# Side-chain requirements at a helical surface of a YlbF/YmcA protein

## The target and its site

The target was a protein from Thermoactinomycetaceae annotated as control of competence regulator ComK, YlbF/YmcA. The sequence used may represent one domain of it.

Target sequence: MMTPAYEIRFDERLGIDRPLLHVEYEELPEELRQEFELKCQEVCARIPERIKCLEQEYLDRYEALKEAEDDETFYRLTDEMNDLSKTICDLNILFLYIEGTFLASSVHA

The site was an elongated, mostly helical surface. Target Y58, Y62, L65, F74 and Y75 lay toward one end, I88, C89, I93, F95 and L96 continued the nonpolar face, and charged residues such as D79, K86, D90 and E99 were interspersed. The binder was a 72-residue minibinder with two helices.

Starting design: MRVEKLQREIAEYKKWIESFRENLEIIAAFVESGSSSSPFSEDREIIAGLMNGLPVFFDALRRFREEEEEEQ

Folding the sequences together gives this model.
């Protein structure tokens, strides 16, 4: 009883909760599988809002980038913007992964 | 089957996004090279141009997500 079949864990880099399976998806008892799928739907519903926040942070930094006068500030801003872009990509990949792996076959099958 | 078609479409979108993510790694390497080796505004203008173009890509990613949700 020390390891649950799944958990929802906060991912600090992405800034959202994400699902983590400790057993194969096909091994989940029916009630746990339905619970897991509901949690996955909740995660997917929050991803667009998180992406909007990151896109705004990107745009704010781009406005500051246009006015940067020194190299240190300029390169720091571009580094931060590139990291935001990677996070946005990873959130989109996570969304598609959850949709394709856990939600497409259960919702429409 | 409808489920198989949806999963193929998702896989194609993921490949496209992963290719774009690879380009971000190339941009990061270019930024690191510029920050250590070039004092001239030419590198800054090239980098600023690249950063100005990324929001168009973010819009494309959003449209992909919205199309998937509508197909659900």

Every structure and outcome described here came from prediction, and none was measured at the bench. Each candidate was made from, and compared with, the best design up to that point, called the template. All mutations were in the binder.

## The binder's periphery and central contacts

The first candidate combined S35R, P39T and Q72R, and predicted binding was greatly improved. In helix 1, R35 kept the serine's contact with target Y75 and added a salt bridge to D79. At the C-terminus, R72 replaced a hydrogen bond to target E99 with a salt bridge and also lay against V107. T39 made no lasting contact, where proline had only grazed target D71. Pairing arginines with acidic residues plausibly helped, although this candidate could not apportion the credit. It became the template.

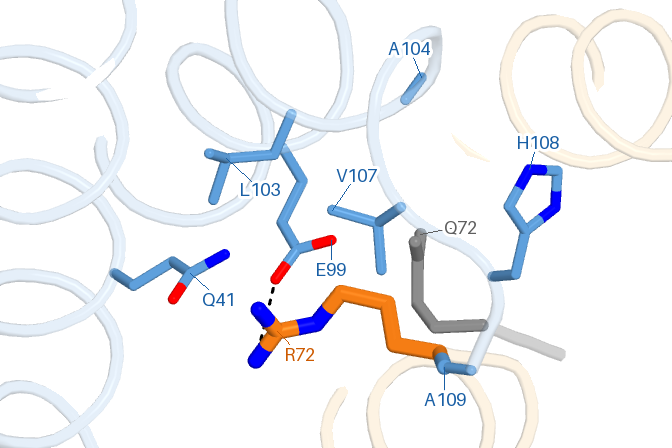
Binder Q72R is shown near target E99, L103 and V107, with the old side chain in gray, the new one in orange and target residues in blue. Here and below, any dashes link polar atoms that lie close in one sampled model; the description keeps to bonds found in a majority of the models.

I17L, in the middle of helix 1, was predicted to impair binding severely. Leucine met target C89 and I93 just as isoleucine had, so the contacts did not explain the loss. The two isomers branch at different carbons, and that difference in shape may have mattered.

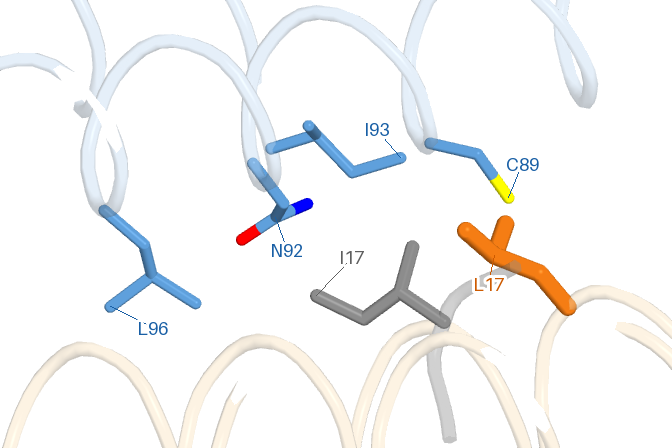
Binder I17L is shown with target C89, N92, I93 and L96.

With M51A, in helix 2, predicted binding was sharply reduced. The methionine had nestled among target Y62, L65 and M81, with a backbone hydrogen bond involving Y58. The alanine variant could not be placed reliably on the target, perhaps because a methyl group was too short to fill this hydrophobic pocket.

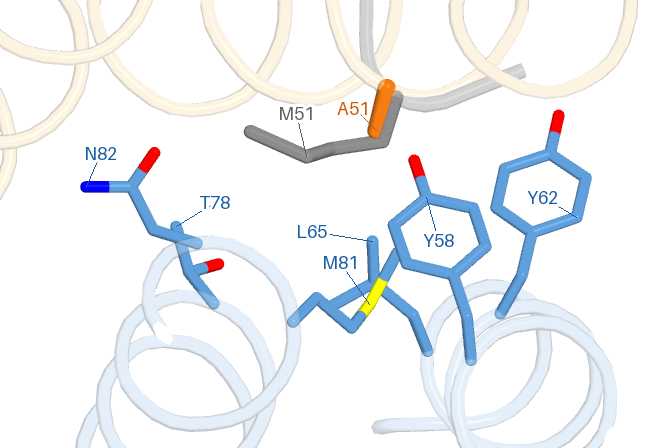
Binder M51A is shown with target Y58, Y62, L65 and M81.

F58M, two turns further along, also brought a large reduction in predicted binding. The phenylalanine had rested against target E55, Y58, S85 and I88, whereas the mutant's position on the target was uncertain. A flexible chain probably substituted poorly for a broad, rigid ring.

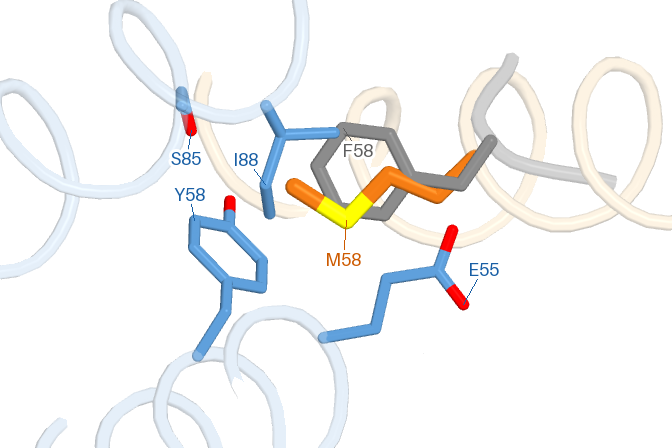
Binder F58M is shown with target E55, Y58, S85 and I88.

## The C-terminal end and the region around target Y62 and N82

E71P was predicted to impair binding. Neither residue engaged the target consistently, but the neighbouring binder R72 lost its packing and salt bridge with target E99. Proline restricts the backbone and lacks an amide hydrogen, so it may have distorted the end of helix 2 and displaced the arginine.

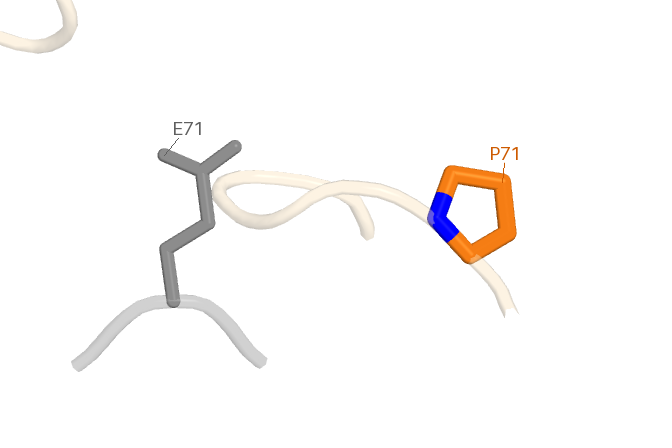
Binder E71P is shown with the old binder superposed on the new pose, and no target residue close enough to draw.

M51I greatly reduced predicted binding. As with alanine, no reliable pose emerged in place of the methionine's fit against target Y62, L65 and M81. Hydrophobicity alone thus seemed insufficient, and both substitutions suggested that the pocket needed a long, unbranched side chain.

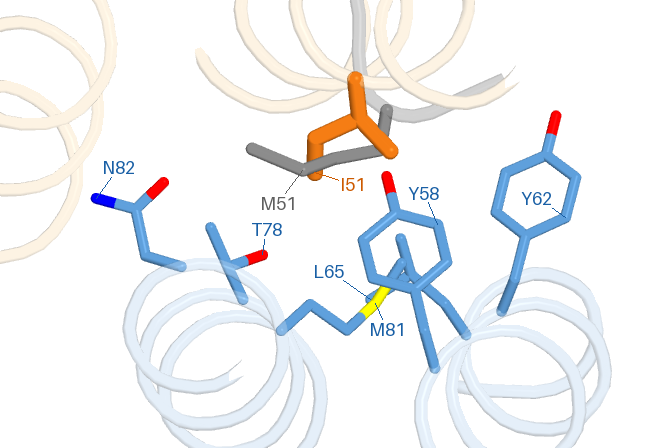
Binder M51I is shown with target Y58, Y62, L65 and M81.

For I27V, in helix 1, predicted binding fell steeply. Isoleucine had only brushed target N82, and valine brushed T78 and N82, while the distant binder R72 stopped packing against target E99. These small changes did not readily account for so large an effect.

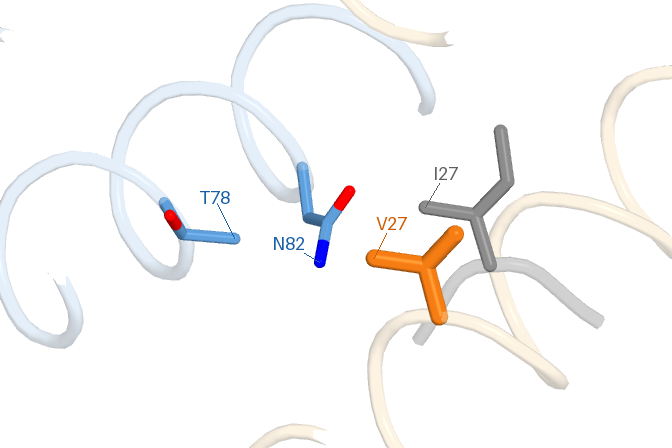
Binder I27V is shown with target T78 and N82.

A48I, one turn from binder M51, was predicted to improve binding. Alanine had scarcely reached target Y62, L65 and F74, but isoleucine packed against all of them and against K66. Elsewhere, binder I17 gained contact with target N92, and binder I47 lost contact with T78. The larger side chain probably filled vacant space on a mostly nonpolar patch, and this candidate became the template.

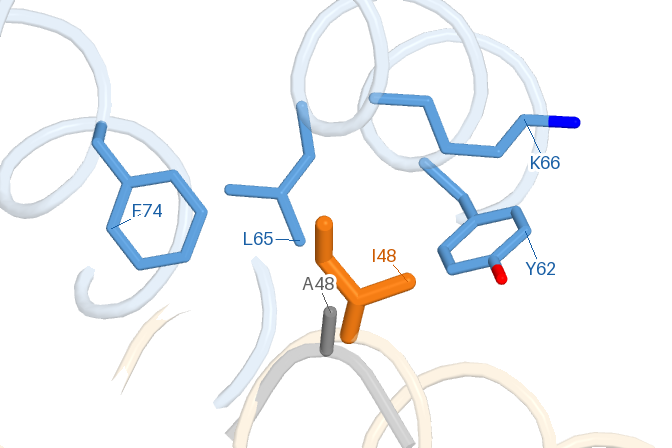
Binder A48I is shown with target Y62, L65, K66 and F74.

## The surface from target D79 to I93

R35E was predicted to impair binding strongly. The arginine had lain against target Y75, hydrogen-bonded to its backbone and formed a salt bridge with D79. Glutamate kept none of this, and binder I17 and R21 lost their packing on target N92 and C89, respectively. Repulsion from D79 was a likely contributor.

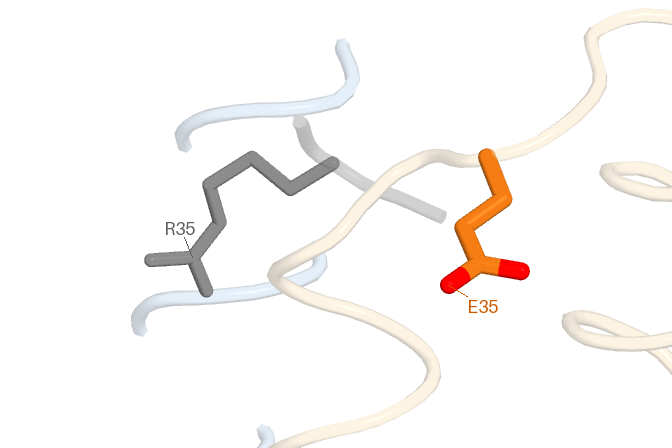
Binder R35E is shown with the old binder superposed on the new pose, and no target residue within drawing range.

F58M, now made on the template containing I48, again left predicted binding much reduced. This time its contacts could be read: methionine retained target E55 and I88 but lost Y58 and S85. Binder L54 picked up S85, while binder R72 lost its salt bridge to target E99. The result supported the inference that the ring covered a surface that methionine could not.

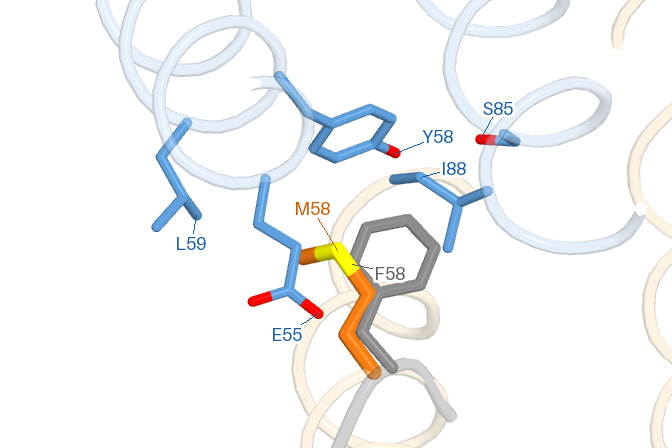
Binder F58M is shown on the I48-containing template with target E55, Y58, S85 and I88.

With R21M, predicted binding was essentially unchanged. Methionine kept the contact with target C89 and gave up the salt bridge to D90, but it also removed a positive charge close to target R13. These effects may have cancelled. Binder I47 regained target T78, binder I17 lost N92, and the template kept its arginine.

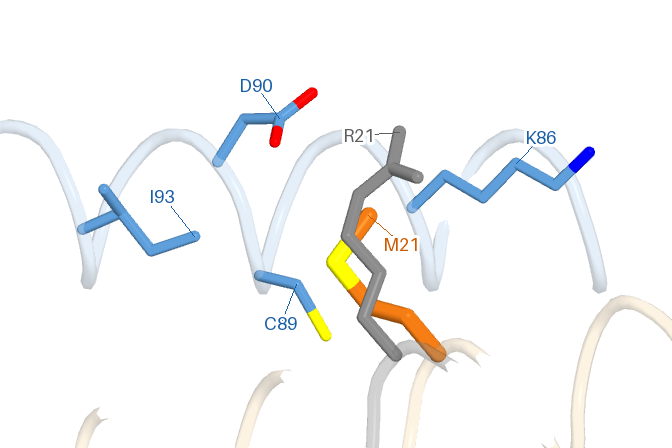
Binder R21M is shown with target K86, C89, D90 and I93.

R35F reduced predicted binding. The ring still leaned on target Y75 but could form neither the backbone hydrogen bond nor the salt bridge to D79. Binder L24 and I27 gained contacts with target N82, which did not compensate, and binder I17 lost N92. Together with the larger penalty for glutamate, this suggested that position 35 benefited from both packing and positive charge.

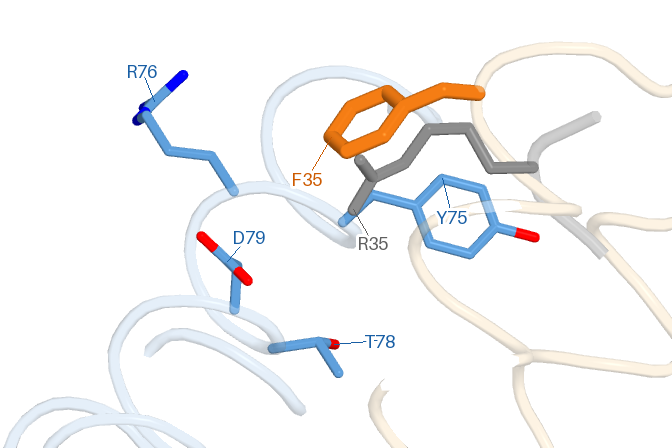
Binder R35F is shown with target Y75, R76, T78 and D79.

E18P was predicted to impair binding markedly. The glutamate had made only glancing contact with target I93, and proline made no stable contact. Along helix 1, binder I10, I17 and R21 lost their packing on target L96, N92 and C89, respectively, while binder L24 and I27 gained N82. This redistribution was consistent with a proline bending the helix.

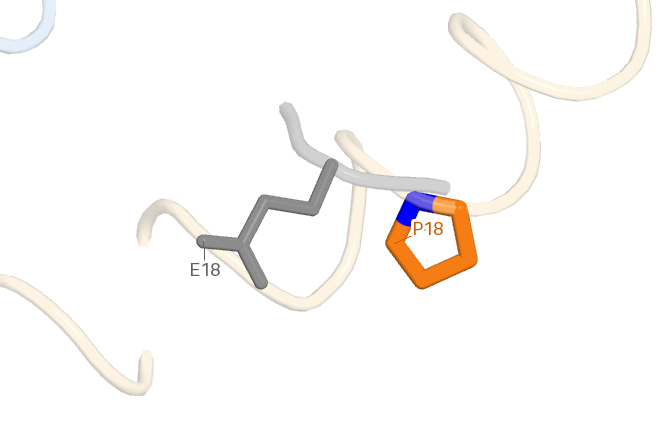
Binder E18P is shown with the old binder superposed on the new pose, and no target residue near enough to appear.

## Contacts around target Y58 and from N92 to A104

When V3T, I10V and P55E were introduced together, predicted binding was reduced. T3 lost the valine's contact with target A104, and the shorter V10 kept target L96 but no longer reached E99. The glutamate at binder position 55 touched target L59 instead of Y58, and binder F40 gained target E69. Diminished nonpolar packing was a plausible cause, but no single mutation could be blamed.

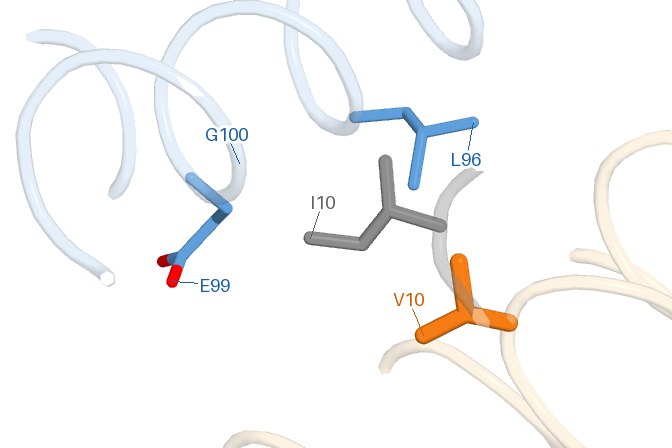
Binder I10V is shown with target L96, E99 and G100.

L61E, in helix 2, led to a large drop in predicted binding. Leucine had packed against target N92, whereas glutamate found no consistent partner. Binder P55 also lost target Y58, and binder R72 lost its salt bridge to E99. A carboxylate was probably costly to bury in this largely uncharged part of the interface.

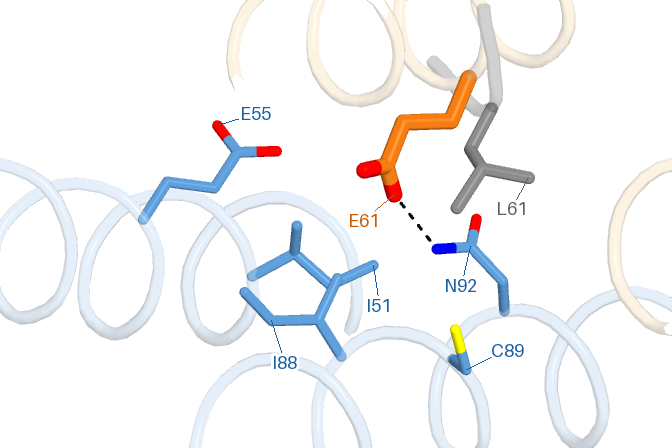
Binder L61E is shown with target I51, E55, I88, C89 and N92.

E68I was predicted to improve binding. The glutamate had barely reached target L96, whereas isoleucine packed against F95 and E99, and binder Q7 gained contact with target G100. The mutation likely helped by covering an aromatic surface while removing a negative charge near target E99. This candidate became the template.

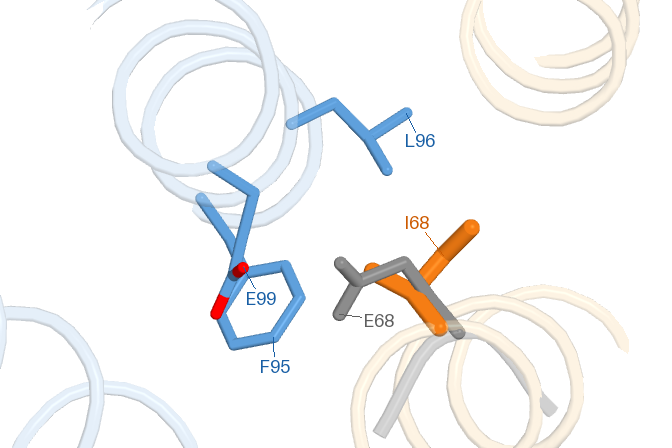
Binder E68I is shown with target F95, L96 and E99.

After L6V, near the N-terminus, predicted binding was about the same. The leucine's packing on target A104 dwindled to a marginal touch, suggesting that this peripheral contact contributed little. The mutation was not carried forward.

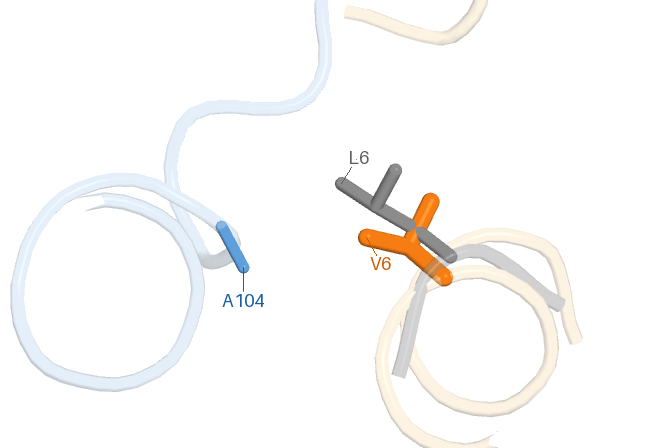
Binder L6V is shown with target A104.

K14R also left predicted binding effectively unchanged. Both residues only skimmed target L96, so exchanging one long, positive side chain for another altered little at the interface. The template retained lysine.

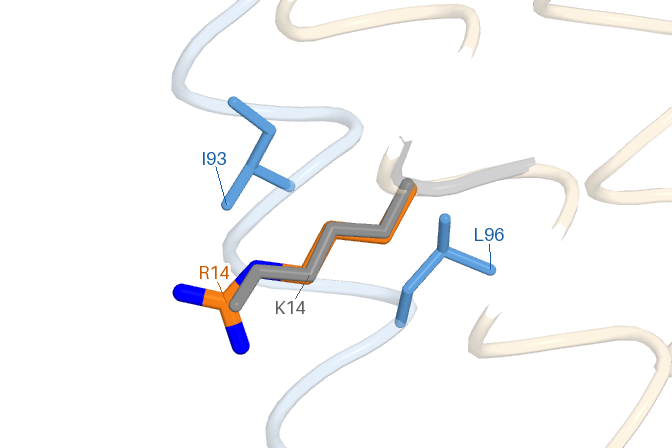
Binder K14R is shown with target I93 and L96.

## The assembled interface

The best design overall was the template established by E68I, carrying S35R, P39T, A48I, E68I and Q72R. Its interface was modelled with confidence, and its predicted binding was greatly improved over the starting design.

Final design: MRVEKLQREIAEYKKWIESFRENLEIIAAFVESGRSSSTFSEDREIIIGLMNGLPVFFDALRRFREEIEEER

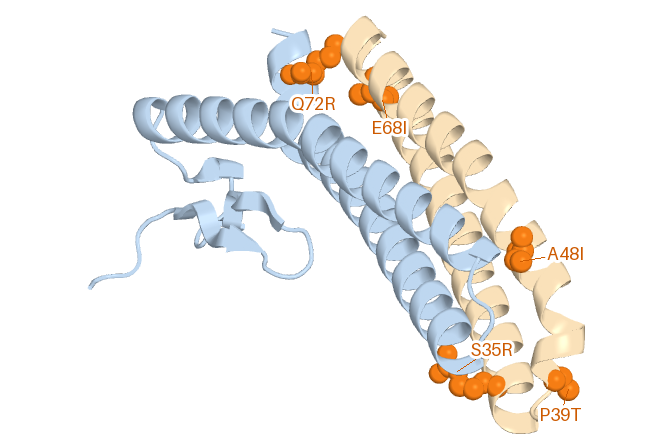
The final complex is shown with the target in pale blue, the binder in pale orange and the side chains that differ from the start as orange spheres.

## What this target wants from a binder

The predictions favored closely fitted hydrophobic side chains along helix 2: methionine at binder position 51 against target Y62, L65 and M81, phenylalanine at 58 against target Y58 and I88, and leucine at 61 beside target N92. Isoleucine extended this surface at position 48, toward target F74, and at 68, toward target F95. In helix 1, isoleucine was preferred at 17 and 27, although the contacts did not show why.

At the periphery, the predictions favored arginine at binder position 35, paired with target D79. Arginine at 72, paired with target E99, also appeared useful, but it was never tested alone. Positions 6, 14 and 21 tolerated the substitutions tried.

The predictions argued against glutamate at binder positions 35 and 61, and against proline at 18 and 71, even though those two positions made little or no direct contact. They also disfavored seemingly conservative hydrophobic exchanges at 17, 27, 51 and 58, where the exact shape of the side chain appeared to matter.